The target is a DUF4314 domain-containing protein from a Rhodocyclaceae bacterium.

Target sequence: MTDRAVDTRGHAVAVGDRIRILDITPDPDMDEDELEMVRFMIGSECEVDRIDEGGLVWVSMWWSCGDGTATSCAGLSSGQFERV

Starting nanobody, numbered sequentially along the chain: QVQLAESGGGLVQAGGSLRLSCAASGRTFSLKAMGWFRQAPGKERDFVAGIILSSGSTYYADSVKGRFTITRDNYKNTLYLQMDSLKPEDTAVYYCKGKRSSSSGTYETEVWGQGTLVTVSS

Folding the sequences together gives this model.
């Protein structure tokens, strides 16, 4: 089984581990609200939600959006986070 | 950003019908899927029905199959849930959900409305 993920320093991580987000890949179809949330997420500590088949480490944050709510989810590669 | 607003909830007798609406506004072209969830008092939020916007494929929880129908109006960016043969166990706050993914597949956003209360009396 090669379902392991590693952080920017090569330390192993698993679902439920705490990490600090170092970067999130910009995407041309992100709107202004999504970009603002990405800027808030960079530097934050989160728990790993899942590790996908491509080895990306997924984290999420909840936020208010108009009268409702939204959850921003980011898939991070090894260089984009560090285990804390 | 996408915003969702539910309407159409209310009080209805068992065996009756209601149609819920979910108006999507803002940057709606980025949505890939929409659906309905419900939350009864003291329970978790449960899936009711969903639709994949590109294909029109629909999905239903077993408890509502044959009674509920999800549809959308492409021109108004509005999602509907037609609820027929309502039962007291359908009583819940109903939430509309939308989902988008970035083109790279490394960023996703899930959006929820405020919810609309449906009460089915016996």
């Amino acid at each position: 089984m090669t379902d392991r993920a590693v952080d920017t320093r090569g330390h192993a991580v698993a679902v439920g581990d705490r990490i600090r987000i170092l970067d999130i890949t910009p995407d041309p179809d992100m709107d202004e609200d999504e970009l603002e949330m990405v800027r808030f997420m960079i530097g934050s500590e989160c728990e790993v939600d899942r590790i996908d088949e491509g080895g990306l480490v997924w984290v999420s944050m909840w936020w208010s959006c108009g009268d409702g709510t939204a959850t921003s989810c980011a898939g991070l590669s090894s260089g984009q986070f560090e285990r804390v | 950003q996408v915003q969702l607003a539910e309407s159409g909830g209310g009080l209805v007798q068992a065996g009756g019908s209601l149609r819920l609406s979910c108006a999507a506004s803002g940057r709606t072209f980025s949505l890939k899927a929409m659906g309905w969830f419900r939350q009864a008092p003291g329970k978790e939020r449960d899936f009711v029905a969903g639709i994949i916007l590109s294909s029109g494929s629909t999905y239903y929880a077993d408890s509502v199959k044959g009674r509920f129908t999800i549809t959308r109006d492409n021109y108004k960016n509005t999602l509907y849930l037609q609820m027929d043969s309502l039962k007291p166990e359908d009583t819940a706050v109903y939430y509309c959900k939308g989902k988008r993914s970035s083109s790279s597949g490394t960023y996703e956003t899930e959006v929820w409305g405020q919810g609309t209360l449906v009460t089915v009396s016996s």

All structures and binding effects described here were computed, and none were measured.

## Trial 1: position 30

In the binder's CDR1, serine 30, which had no consistent target contact, was changed to arginine. The modelled interaction stayed about as strong, and the starting design remained the current lead. Arg30 hydrogen-bonded to the backbone of target Asp29 and formed a salt bridge with target Glu34. These contacts do not explain the lack of a gain.

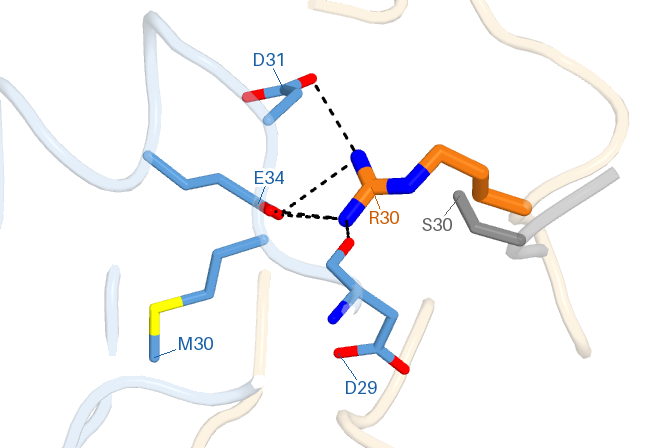
Serine 30 to arginine near target Asp29, Met30, Asp31 and Glu34, with the old side chain gray, the new one orange and the target blue. Dashes in these pictures mark polar contacts in a single prediction; the discussion ignores those that don't recur across predictions.

## Trial 2: positions 30, 107 and 108

Serine 30 was changed to lysine and, in CDR3, tyrosine 107 to phenylalanine and glutamate 108 to isoleucine. Tyr107 had lain against target Met30, Glu34, Val38, Ser72 and Ala74, hydrogen-bonding to Ser72. Glu108 had rested on target Trp58, its backbone paired with Cys73.

The variant was a better predicted binder and became the current lead. Lys30 reached the target's Asp29 backbone and Asp31. Phe107 gave up the hydrogen bond but added target Met37 and Met41, while Ile108 kept the glutamate's contacts. Nonpolar side chains probably suited this largely hydrophobic surface, though no single change could be credited.

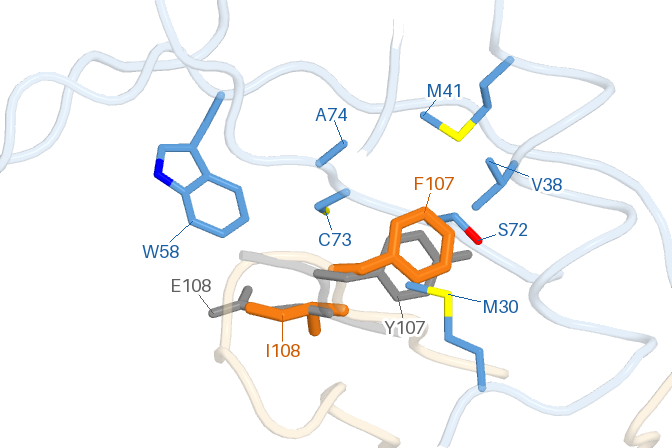
Tyrosine 107 to phenylalanine and glutamate 108 to isoleucine, with target Met30, Val38, Met41, Trp58 and Ser72 to Ala74.

## Trial 3: position 108

Isoleucine 108, which lay against target Trp58 and paired with the Cys73 backbone, was changed to glutamine. The modelled interaction got weaker, and the change was dropped. Gln108 kept the same contacts, so the likely difference was chemical: a polar amide is a less favorable cover for a tryptophan ring than a hydrocarbon.

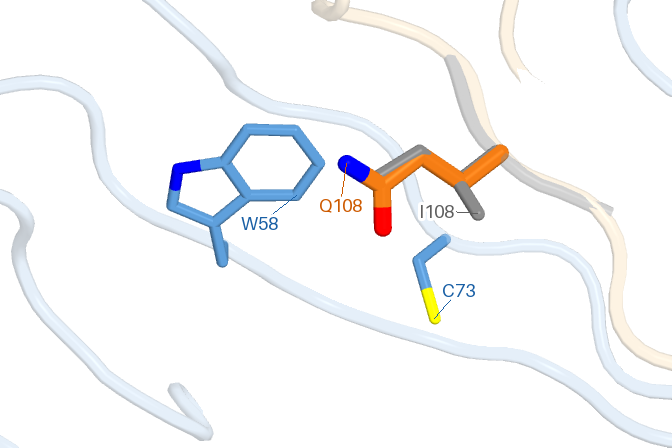
Isoleucine 108 to glutamine, beside target Trp58 and Cys73.

## Trial 4: positions 100, 102 and 104

This trial changed arginine 100 to tyrosine, serine 102 to glutamine and serine 104 to aspartate, all in CDR3. Arg100 had formed a salt bridge with target Glu34. Both serines had hydrogen-bonded to target Asp27, and Ser102 also touched Met30.

The result was a far poorer predicted binder, and the current lead stood. The variant could not be placed reliably on the target. Removing a positive charge and adding a negative one beside an acidic loop may have been responsible.

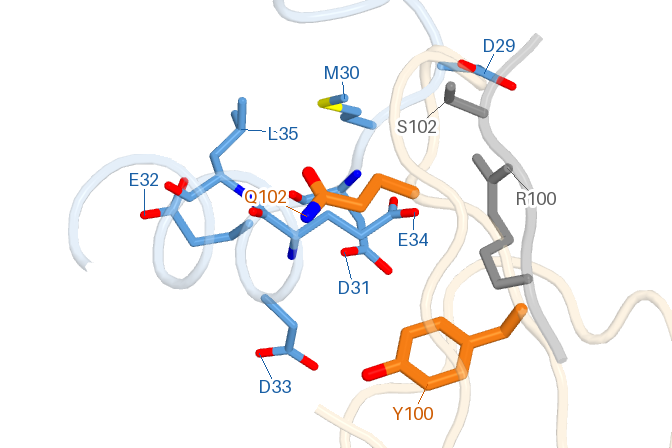
Arginine 100 to tyrosine and serine 102 to glutamine, laid onto the earlier design's pose near target Asp29 to Leu35.

## Trial 5: positions 102, 107 and 109

Serine 102 was changed to tyrosine, phenylalanine 107 to glutamate and threonine 109 to asparagine. Ser102 had contacted target Asp27 and Met30, Phe107 had sat between the target's helix and strand, and Thr109 had hydrogen-bonded to target Ser72.

The modelled interaction became much weaker, and the changes were discarded. No dependable binding pose emerged. Burying a carboxylate among methionines and valine would be costly, although the bulky Tyr102 or Asn109 could also have contributed.

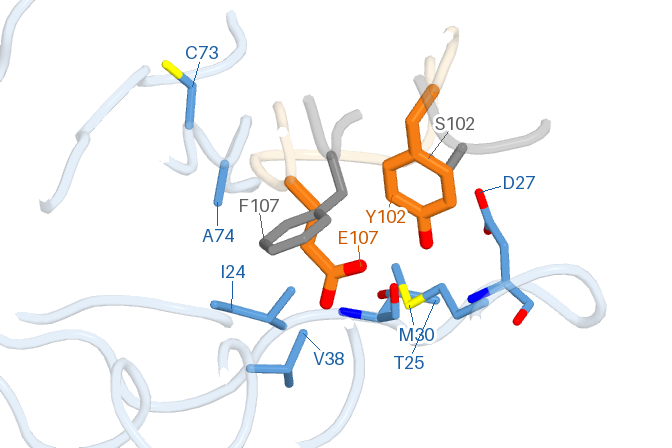
Phenylalanine 107 to glutamate and serine 102 to tyrosine, overlaid on the earlier pose with target Ile24, Asp27, Met30, Val38 and Ala74.

## Trial 6: position 100

Arginine 100, the salt-bridge partner of target Glu34, was changed to lysine. This gave a better predicted binder, which became the current lead. Lys100 still touched Glu34 but formed its salt bridge with target Asp31, and binder Lys30 gained one with target Asp29. The slimmer side chain may have let the binder's positive charges fit this acidic patch better.

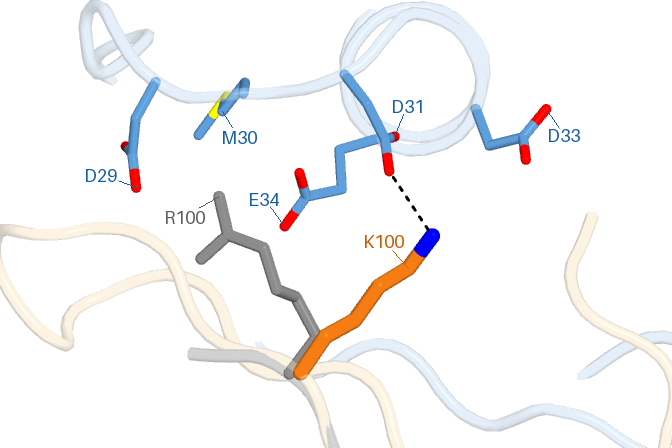
Arginine 100 to lysine, with target Asp29, Met30, Asp31, Asp33 and Glu34.

## Trial 7: positions 30, 109 and 110

Lysine 30 was changed to arginine, threonine 109 to valine and glutamate 110 to valine. Lys30 had engaged target Asp29, Asp31 and Glu34. Thr109 had hydrogen-bonded to target Ser72, and Glu110 had paired with target Thr71 through the backbone.

The modelled interaction got stronger, and all three changes were carried forward in the current lead. Arg30 and Val110 kept their predecessors' contacts, while Val109 nestled against target Met37 and Ser72. Valine favors strand conformations, and losing Glu110 removed a negative charge near an acidic target. Either could have helped, but the changes were not separated here.

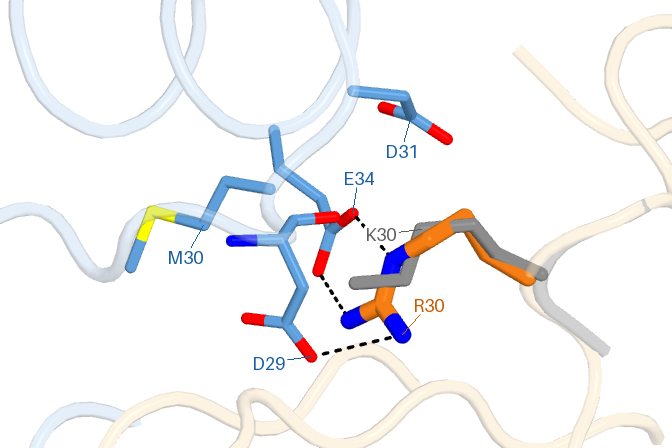
Lysine 30 to arginine, with target Asp29, Met30, Asp31 and Glu34.

## Trial 8: positions 27, 106 and 107

The changes were arginine 27 to glycine in CDR1, threonine 106 to leucine and phenylalanine 107 to glutamate. Arg27 had touched target Asp31 and formed a salt bridge with Asp33. Thr106 had paired with the backbone of target Gly75, and Phe107 had occupied the hydrophobic patch around target Val38.

A much poorer predicted binder resulted, leaving the current lead in place. Its position on the target was uncertain. As in trial 5, glutamate at 107 was a plausible cause, here confounded with the removal of Arg27's charge and the change at 106.

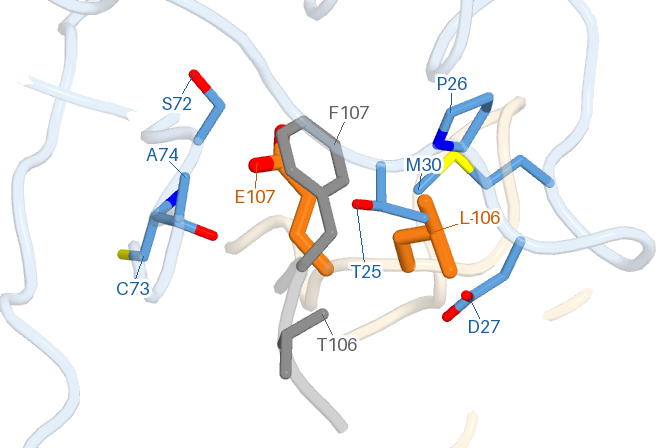
Phenylalanine 107 to glutamate and threonine 106 to leucine, overlaid on the earlier pose with target Thr25 to Asp27, Met30 and Ser72 to Ala74.

## Trial 9: positions 101, 105 and 108

Serine 101 was changed to alanine, glycine 105 to serine and isoleucine 108 to leucine. Ser101 had only grazed target Asp29, and Gly105 target Asp27 and Trp58. Ile108 had contacted target Trp58 and Cys73.

The modelled interaction was essentially unchanged, so the current lead was kept. Ala101 made no lasting contact, Ser105 brushed Trp58, and Leu108 preserved the isoleucine's contacts. Another hydrocarbon of the same size apparently served at 108.

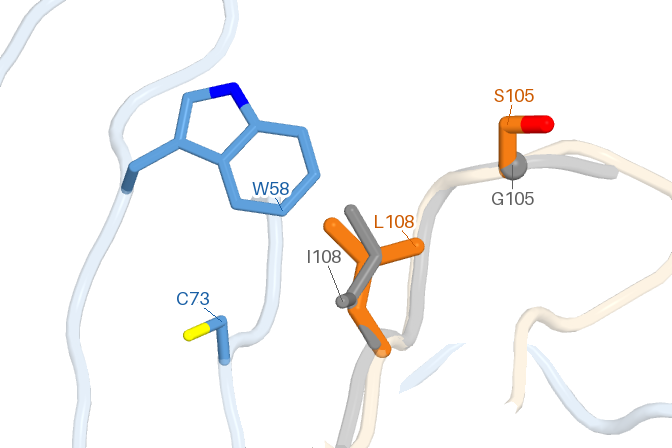
Isoleucine 108 to leucine and glycine 105 to serine, near target Trp58 and Cys73.

## Trial 10: positions 108, 110 and 111

This trial changed isoleucine 108 to threonine, valine 110 to phenylalanine and valine 111 to glutamine. Ile108 had covered target Trp58, Val110 had paired with the target's Thr71 backbone, and Val111 had lightly touched target Cys65, Thr69 and Ala70.

The variant was a far poorer predicted binder and was set aside. Backbone pairing survived, Phe110 added contact with target Cys73, and Gln111 stayed peripheral, but Thr108 lost Trp58. Uncovering that ring probably contributed, and binder Gln1 and Gln3 also lost contacts.

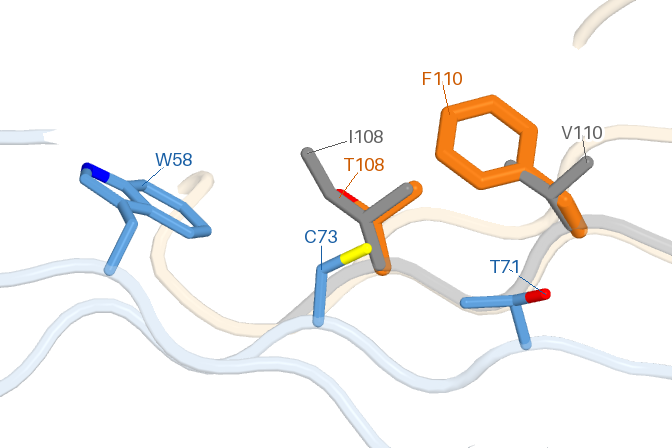
Isoleucine 108 to threonine and valine 110 to phenylalanine, with target Trp58, Thr71 and Cys73.

## Trial 11: positions 100, 104 and 110

Lysine 100 was changed to leucine, serine 104 to isoleucine and valine 110 to leucine. Lys100 had formed a salt bridge with target Asp31, Ser104 had hydrogen-bonded to target Asp27, and Val110 had paired with target Thr71.

The modelled interaction weakened, and the current lead held. Leu100 only skimmed target Glu34. Ile104 kept its backbone bond to Asp27 but traded the side-chain bond for nonpolar contact with Asp27 and Pro28, while Leu110 retained the pairing. The missing salt bridge was a likely cost.

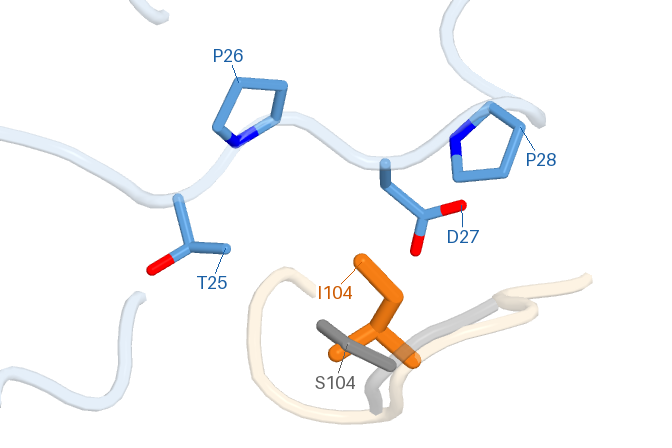
Serine 104 to isoleucine, beside target Thr25, Pro26, Asp27 and Pro28.

## Trial 12: positions 102, 103 and 104

Serine 102 was changed to glycine, serine 103 to asparagine and serine 104 to glycine. All had hydrogen-bonded to target Asp27, and Ser103 also to Asp29.

The variant was neither a better nor a poorer predicted binder to any clear degree, and it was not adopted. The hydrogen bonds disappeared, leaving only glancing contact with Asp27. They may have been worth little because water can satisfy such groups about as well.

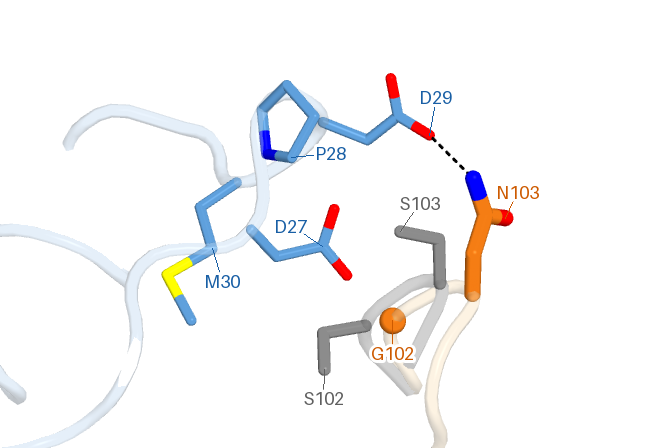
Serine 102 to glycine and serine 103 to asparagine, with target Asp27 to Met30.

## Trial 13: positions 30, 104 and 111

The changes were arginine 30 to tryptophan, serine 104 to glutamate and valine 111 to proline. Arg30 had formed salt bridges with target Asp29 and Glu34, Ser104 had bonded to target Asp27, and Val111 had sat loosely by the target's strand.

The modelled interaction got far weaker, and none of the changes was kept. The complex had no trustworthy arrangement. As in trial 4, a positive charge was removed and an acid placed near Asp27. Proline may also have distorted the binder's pairing strand.

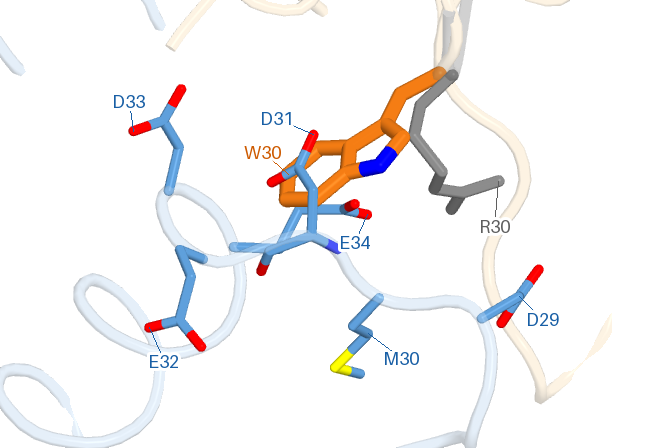
Arginine 30 to tryptophan, overlaid on the earlier pose near target Asp29 to Glu34.

## Trial 14: positions 100, 103 and 108

Lysine 100 was changed to asparagine, serine 103 to arginine and isoleucine 108 to threonine. Lys100 had contacted target Asp31 and Glu34, Ser103 target Asp27 and Asp29, and Ile108 target Trp58 and Cys73.

This was a much poorer predicted binder, so the current lead stayed. Asn100 hydrogen-bonded to Glu34, Arg103 kept only a backbone bond to Asp27, and Thr108 again lost Trp58. That loss and the missing Asp31 salt bridge probably both counted, and the added arginine formed no replacement.

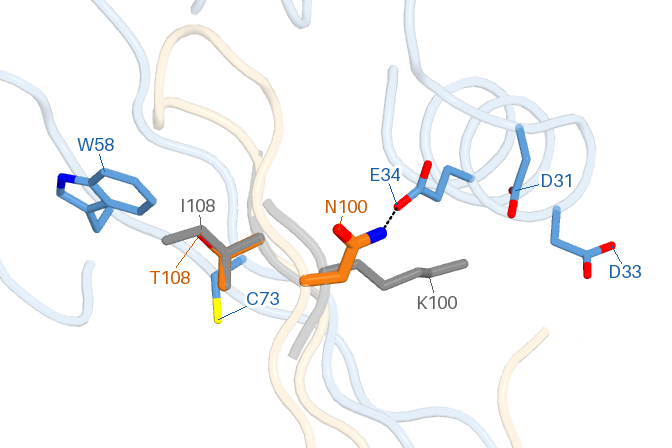
Isoleucine 108 to threonine and lysine 100 to asparagine, with target Asp31, Asp33, Glu34, Trp58 and Cys73.

## Trial 15: position 100

Lysine 100, which bridged to target Asp31 and touched Glu34, was changed to leucine on its own. The modelled interaction got weaker, and the lysine was retained. Leu100 found no stable contact, and binder Arg27 shifted its salt bridge from target Asp33 to Asp31. An uncharged side chain seemed to offer these carboxylates little, which could also account for trial 11.

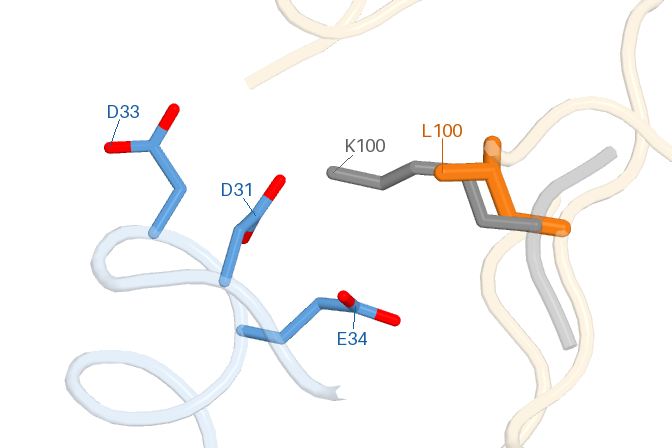
Lysine 100 to leucine, near target Asp31, Asp33 and Glu34.

## Trial 16: position 30

Arginine 30, in contact with target Asp29, Asp31 and Glu34, was changed to lysine. The variant was a poorer predicted binder and did not replace the current lead. Lys30 kept the bond to Asp29's backbone and the Glu34 salt bridge, but lost the Asp29 salt bridge and close contact with Asp29 and Asp31. Arginine's broad guanidinium group probably spanned these acids better. Since it brought no gain over serine in trial 1, its value may depend on the surrounding residues.

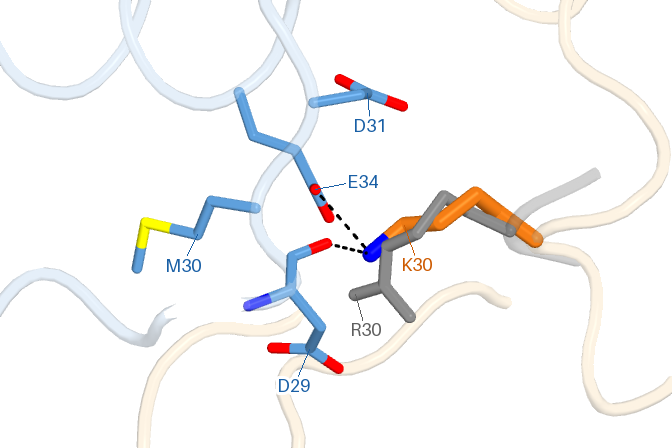
Arginine 30 to lysine, with target Asp29, Met30, Asp31 and Glu34.

## What the predictions favor

The best design came from trial 7. It carried Arg30, Lys100, Phe107, Ile108, Val109 and Val110, and was a far better predicted binder than the start, with a confidently modelled interface.

Final sequence: QVQLAESGGGLVQAGGSLRLSCAASGRTFRLKAMGWFRQAPGKERDFVAGIILSSGSTYYADSVKGRFTITRDNYKNTLYLQMDSLKPEDTAVYYCKGKKSSSSGTFIVVVWGQGTLVTVSS

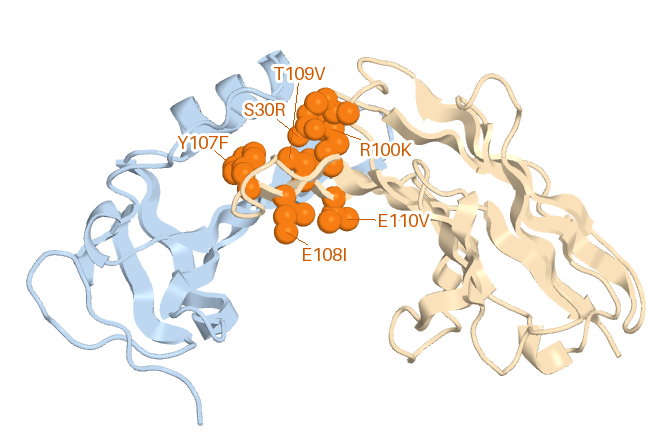
The whole final complex, with the target pale blue, the binder pale orange and side chains that differ from the start as orange spheres.

The predictions favor a binder that pairs its backbone with the target's strand, here through positions 106, 108, 110 and 112 against target Gly75, Cys73, Thr71 and Thr69. They favor nonpolar side chains along that stretch: phenylalanine at 107 among target Met30, Val38, Met41 and Ala74, and isoleucine or leucine at 108 over target Trp58. The valines at 109 and 110 were part of a predicted gain but were never tested alone.

Facing the target's acidic Asp29, Asp31, Asp33 and Glu34, the predictions favor positive charges, with lysine at 100 and arginine at 30 supported by single changes and Arg27 also forming a salt bridge. The serines at 102 to 104 appeared replaceable by glycine or asparagine.

The clearest things to avoid are glutamine at 108 and leucine at 100, each of which weakened the modelled interaction alone. Acids at 104 or 107 and threonine at 108 appeared only in much poorer predicted binders, though always alongside other changes.